Reshaping an antibody against a Meloidogyne CID domain-containing protein

The binder covers a largely helical surface of its target, a CID domain-containing protein from Meloidogyne. Exposed leucine and isoleucine side chains lie among polar and charged ones, with loops along the edge. Every structure and binding outcome here is computed, and none is measured in an assay.

The target sequence is: MVSASEAAEEYRAVLSDLSRNDKTQINLLTILAEDYASYSSEIVGVIEETLYKCSVPLKIVMLYVIDSIVKNVQITGGYRELFAKKIVDMIVHVFKEVDIS

The starting antibody Fv is: VH: DVQLQESGPSLVKPSQTLSLTCSVTGDSVSSDVWSWIRKFPGNRLEYMGYVHDSRRHYYNPSLKSRISITRDTSKNQYYLDLNSVTTEDTATYYCANAYGYYWGQGTLVTVSA VL: DIVLTQSPATLSVTPGNSVSLSCRASQSIGNGLHWYQQKSHESPRLLIKAASTLMSGIPSRFSGSGSGTDFTLSINSVETEDFGMYFCQQRYVALKTFGGGTKLEIK

H: and L: mark the antibody's heavy and light chains, each numbered sequentially, and unprefixed residues belong to the target. Each variant is built on and compared with the template, the best design so far.

1. How is the thermodynamic favourability of binding affected by H:Tyr101Phe with L:Val93Pro? Result: It is predicted to go down. In CDR-H3, H:Tyr101 hydrogen-bonds to Asn72 through a hydroxyl that phenylalanine lacks. L:Val93 only grazes Asp35, but proline could constrain CDR-L3. The variant has no reliable pose, and either replacement could be responsible.

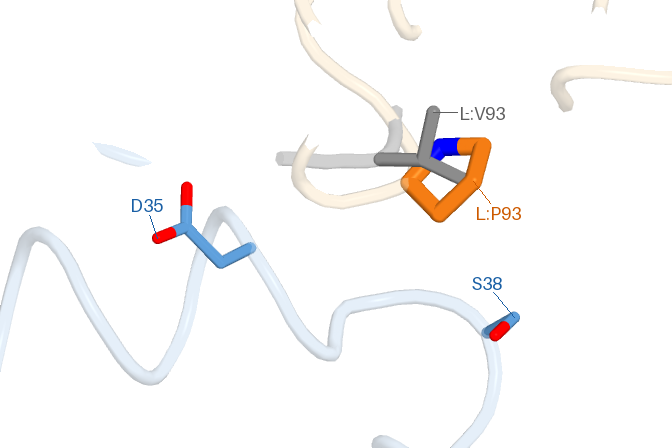
L:Val93Pro near Asp35 and Ser38, laid onto the template's pose, with the old side chain gray, the new one orange and target residues blue. Throughout, dashed lines are the polar contacts of just the one model drawn; only those that persist from model to model count as bonds in the text.

2. Would the variant with L:Lys49Thr and L:Tyr92Phe be a stronger or a weaker candidate for binding? Result: Weaker, the prediction suggests. The framework residue L:Lys49 hydrogen-bonds to the Lys71 backbone, which threonine may be too short to reach. L:Tyr92 rests against Ser38, and phenylalanine keeps its ring but drops the hydroxyl. The new complex is too uncertain to show which matters.

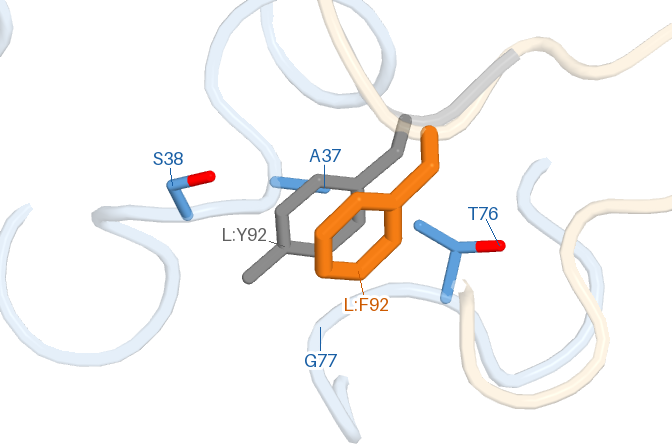
L:Tyr92Phe with Ala37, Ser38 and Thr76.

3. Do H:His52Val, H:Ala98Leu and L:Asn31Trp together improve binding? Result: No, they give a predicted regression. H:His52 bonds to the Thr24 backbone, H:Ala98 sits against Ile31, and L:Asn31 hydrogen-bonds along the loop from Gln74 to Thr76. Lost polar bonds or added bulk could explain why no convincing pose emerges.

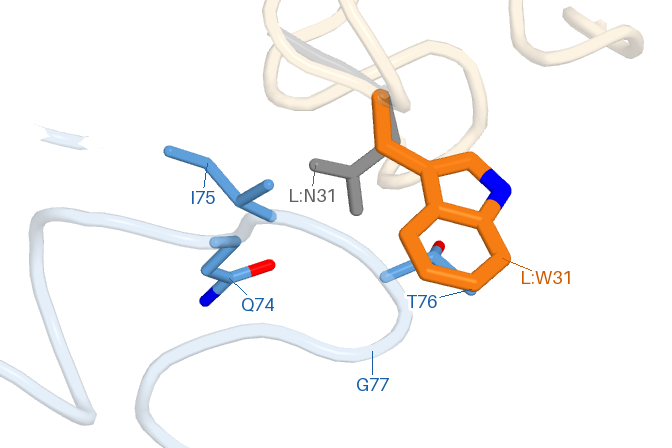
L:Asn31Trp, laid onto the template's pose, with Gln74, Ile75 and Thr76.

4. How does H:His52Tyr affect the favourability of binding? Result: It is predicted to go up. Histidine's bond to the Thr24 backbone disappears, but tyrosine keeps the packing on Thr24 and Leu28 and also reaches Gln25, packing and hydrogen-bonding there. The larger ring probably covers this CDR-H2 contact patch better. Elsewhere, H:Arg55 gains a salt bridge to Asp17, while L:Asn31 loses its bond to the Ile75 backbone. This variant becomes the template.

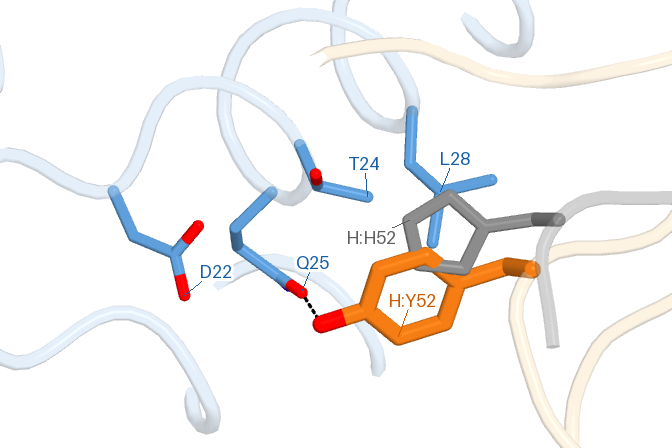
H:His52Tyr with Thr24, Gln25 and Leu28.

5. Would H:Tyr52His, L:Gly32Val and L:Arg91Lys make a stronger or a weaker candidate? Result: Far weaker, as modelled. The first replacement undoes the previous gain. L:Gly32 has no steady contact, whereas L:Arg91 forms a salt bridge with Glu34 that lysine may not reproduce. Since the starting design docks with histidine, the loss of a dependable pose probably involves the light-chain replacements.

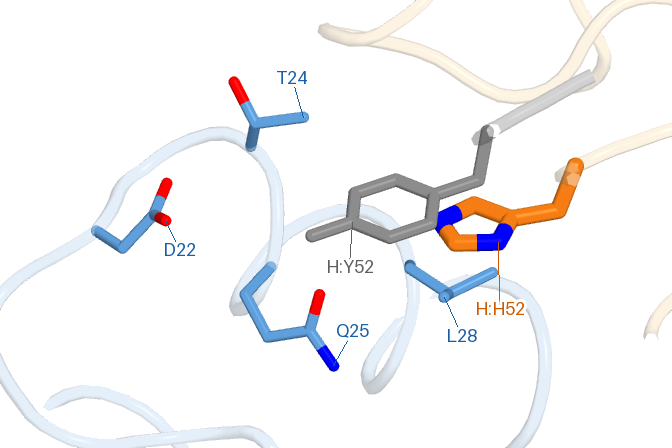
H:Tyr52His with Thr24, Gln25 and Leu28.

6. Does the variant with H:Ser30Gly, H:Tyr99Leu and L:Ala50Ser represent an improvement? Result: No; predicted binding is about the same. Glycine keeps the backbone bond to Thr24, which needs no side chain. Leucine at H:99 still packs on Ile31 and Asn72, but gives up tyrosine's contacts with Asn27 and Thr30. Serine at L:50 adds a bond to the Gln74 backbone. Gains and losses may cancel, and the template stays.

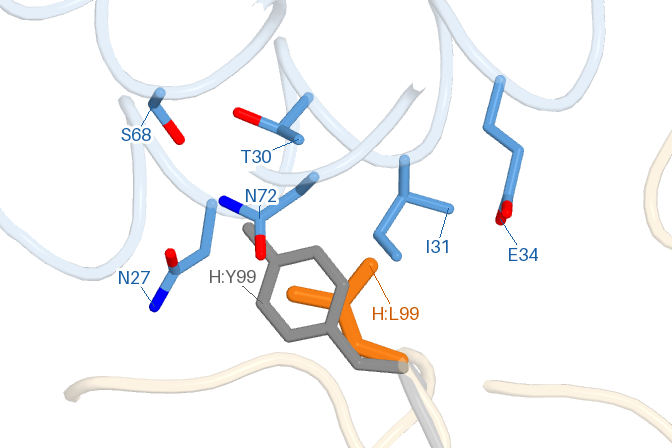
H:Tyr99Leu with Asn27, Thr30, Ile31 and Asn72.

7. What happens to the favourability of binding with H:Asp32Ser, H:Arg56Tyr and L:Ala50Leu? Result: It falls sharply in the prediction. H:Asp32 only brushes Thr24 and Asn27, though it might help shape CDR-H1. H:Arg56 packs on Val14 and Leu28 and pairs with Asp17, and L:Ala50 lies against Gln74, where leucine could be crowded. With no trustworthy pose, the cause remains open.

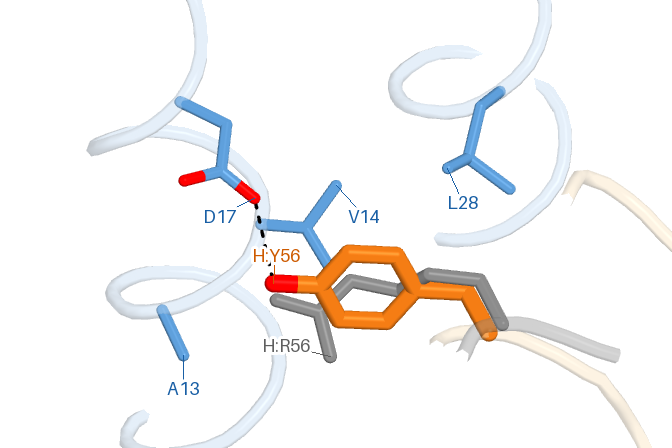
H:Arg56Tyr with Val14, Asp17 and Leu28.

8. Would the L:Ala94Glu variant be a stronger or a weaker candidate? Result: Much weaker, by prediction. In CDR-L3, L:Ala94 packs on Asp35 and shares a backbone-to-backbone hydrogen bond with it. The variant cannot be placed with confidence, plausibly because glutamate brings extra bulk and negative charge beside the target's own carboxylate.

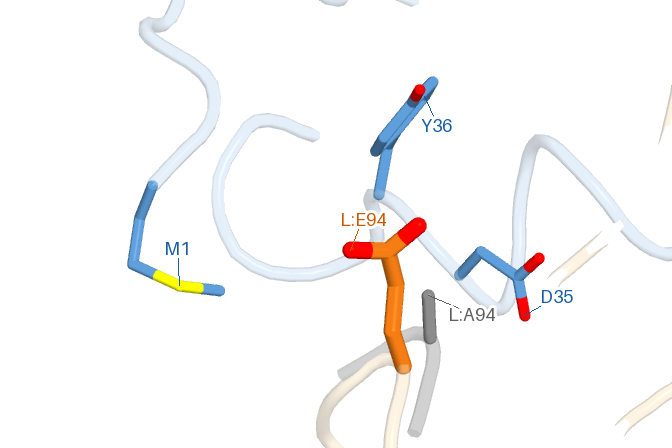
L:Ala94Glu with Asp35 and Tyr36.

9. Do H:Ser31Asp and H:Arg56Tyr improve binding? Result: Yes, a predicted improvement. Aspartate keeps serine's packing on Lys23 and backbone bonds to Thr24 and Asn27, adding a backbone-to-backbone bond with Thr24. Its charge may also suit the nearby lysine. Tyrosine still covers Val14 and Leu28, and trades arginine's salt bridge to Asp17 for a hydrogen bond. The credit cannot be divided, but H:Arg56Tyr alone seems unlikely to explain variant 7. Both replacements enter the template.

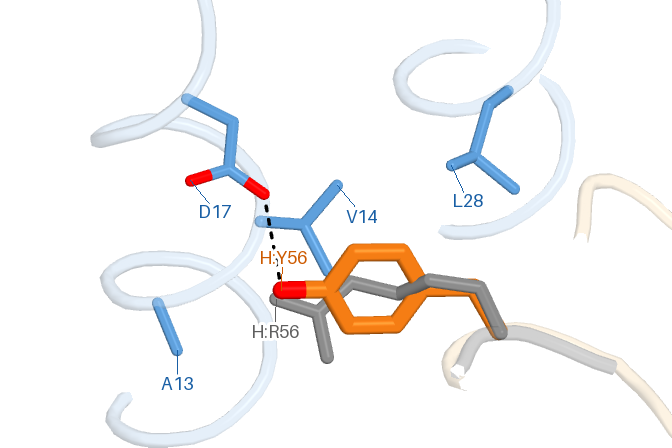
H:Arg56Tyr with Ala13, Val14, Asp17 and Leu28.

10. How is the favourability of binding affected by H:Tyr50Phe, H:Arg55Tyr and H:Tyr99Ile? Result: It is computed to drop steeply. These remove the groups behind H:Tyr50's hydrogen bond to Asp35, H:Arg55's salt bridge to Asp17 and H:Tyr99's bond to Asn27. No clear pose remains. Variant 6 tolerates losing that last bond, so the other losses, or isoleucine's branched shape, are likelier causes.

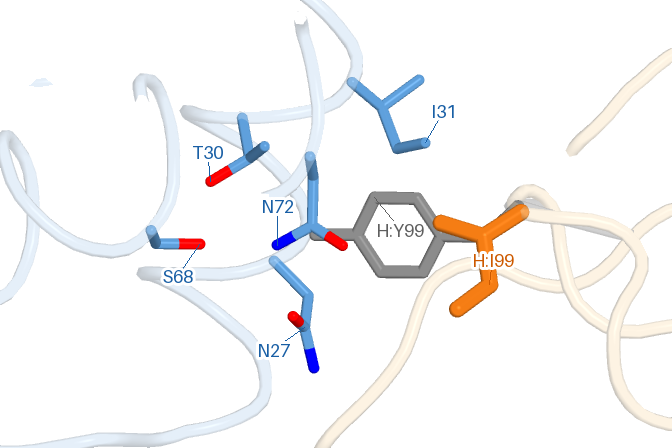
H:Tyr99Ile, laid onto the template's pose, with Asn27, Ile31 and Asn72.

11. Would H:Tyr99Leu, L:Asn31Asp and L:Gly32Arg make a stronger or a weaker candidate? Result: Far stronger, the model suggests. In CDR-L1, glycine scarcely meets Ile75, whereas arginine packs on Ile75 and Glu34, forms a salt bridge with Glu34 and bonds to the Gln74 backbone. Aspartate at L:31 keeps the bonds to Thr76 but loses the one to Gln74. Leucine again retains only Ile31 and Asn72, and H:Val33 picks up packing on Ile31. Arginine is the likeliest contributor, though it is not tested alone. All three replacements are carried forward.

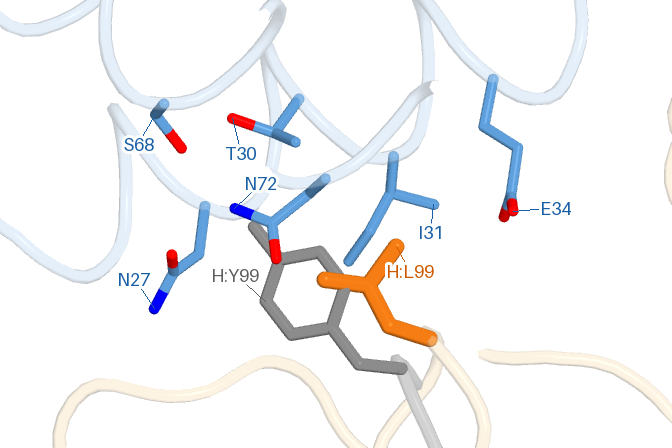
H:Tyr99Leu with Ile31, Glu34 and Asn72.

12. Does the L:Ala94Ile variant represent an improvement? Result: No, a modelled regression. Isoleucine keeps both the backbone bond and the packing with Asp35, so the contacts do not explain the decline. A bulky hydrophobic group may simply sit poorly beside that carboxylate.

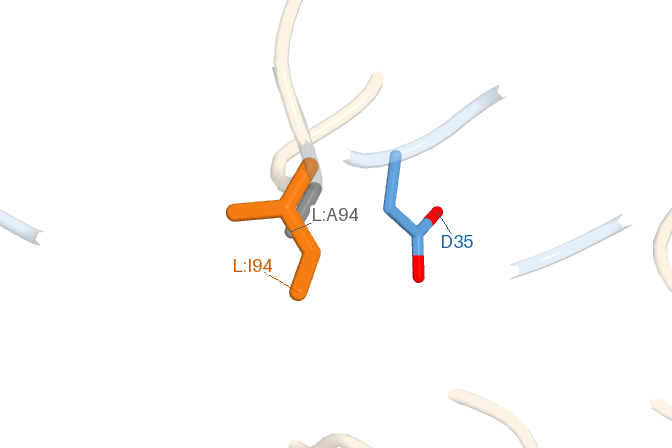
L:Ala94Ile with Asp35.

13. How do H:Asp31Asn and H:Tyr101Asn affect the favourability of binding? Result: It is expected to go down greatly. The first removes a negative charge beside Lys23, and the second shortens the side chain that reaches Asn72. The pose becomes uncertain. Neutral serine works at H:31 in earlier templates, so suspicion leans toward H:101, also replaced in variant 1.

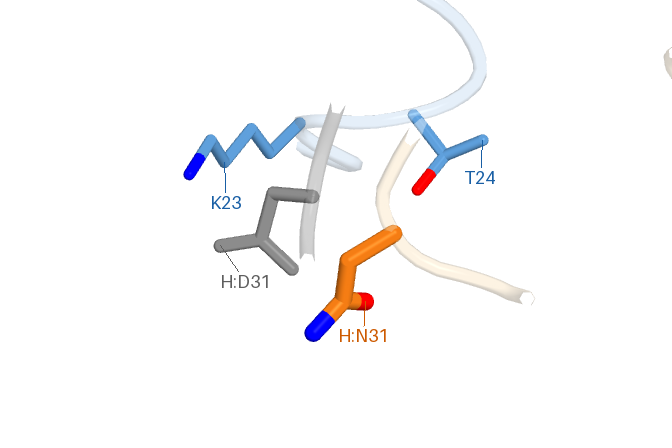
H:Asp31Asn with Lys23 and Thr24.

14. Would H:Val33Ala with L:Arg91Ile be a stronger or a weaker candidate? Result: Much weaker, according to the prediction. H:Val33 nestles against Asn27, Leu28 and Ile31, a space alanine would fill less well. Isoleucine cannot reproduce L:Arg91's salt bridge to Glu34. Either loss could account for the absence of a credible pose.

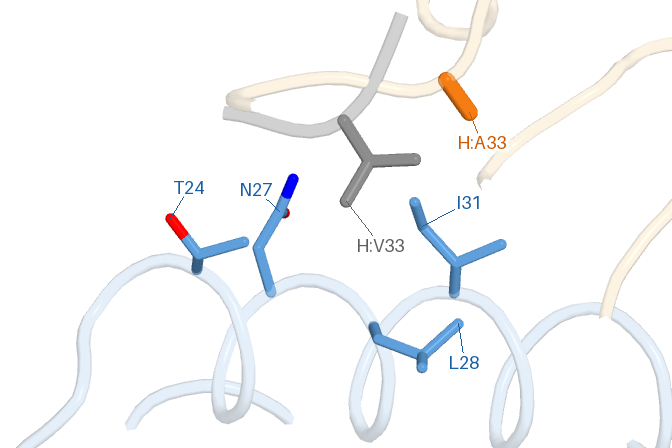
H:Val33Ala with Asn27, Leu28 and Ile31.

15. Do L:Arg32Leu and L:Ala94Gly improve binding? Result: No, predicted binding regresses. Leucine packs on Val73 and Ile75 but forfeits arginine's links to Glu34 and Gln74. Glycine loses the backbone bond to Asp35 and hardly contacts it. New packing by L:Asp31 on Thr76 and L:Tyr92 on Ala37, plus a salt bridge from L:Lys96 to Glu34, apparently does not compensate.

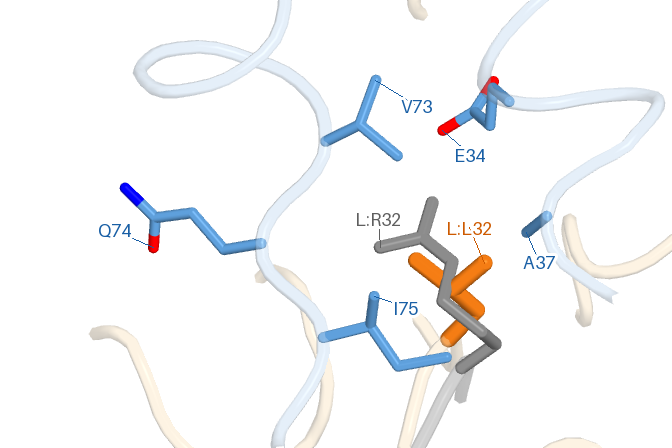
L:Arg32Leu with Glu34, Val73, Gln74 and Ile75.

The best design overall is variant 11, with a confidently modelled interface and far better predicted binding than the start. It carries H:Ser31Asp, H:His52Tyr, H:Arg56Tyr, H:Tyr99Leu, L:Asn31Asp and L:Gly32Arg.

Its sequence is: VH: DVQLQESGPSLVKPSQTLSLTCSVTGDSVSDDVWSWIRKFPGNRLEYMGYVYDSRYHYYNPSLKSRISITRDTSKNQYYLDLNSVTTEDTATYYCANALGYYWGQGTLVTVSA VL: DIVLTQSPATLSVTPGNSVSLSCRASQSIGDRLHWYQQKSHESPRLLIKAASTLMSGIPSRFSGSGSGTDFTLSINSVETEDFGMYFCQQRYVALKTFGGGTKLEIK

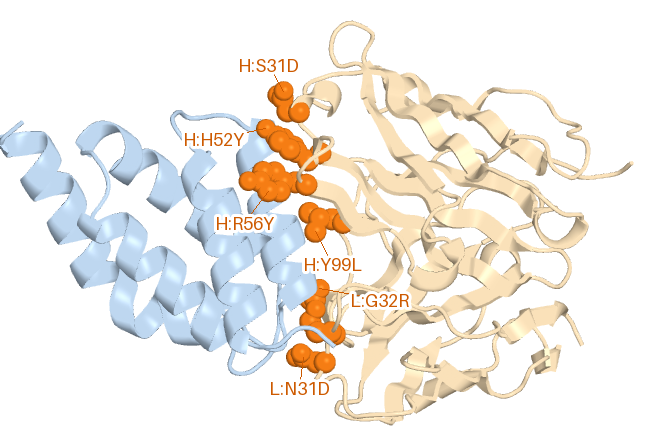
The whole final complex, with the target pale blue, the binder pale orange and side chains that differ from the start shown as orange spheres.

The predictions favor hydrophobic cover for Val14, Leu28 and Ile31, supplied by tyrosines at H:50, H:52 and H:56, together with H:Val33, H:Ala98 and H:Leu99. Tyrosine at H:52 has the most direct support, probably for its packing, since its hydrogen bond to Gln25 is absent from the final model.

Around that patch, they favor positive partners for the target's acids: H:Arg55 for Asp17, L:Arg32 and L:Arg91 for Glu34, and L:Lys96 for Asp35. At the edges, they favor H:Asp31 beside Lys23 and hydrogen bonds from H:Tyr101 to Asn72, L:Lys49 to Lys71 and L:Asp31 to Thr76. Most of these preferences are inferred from contacts and combined replacements.

The clearest thing to avoid is an acidic or bulky side chain at L:94, where alanine fares best against Asp35. Replacing L:Arg91 or H:Tyr101 also looks risky, since every variant that does so is predicted to bind less well.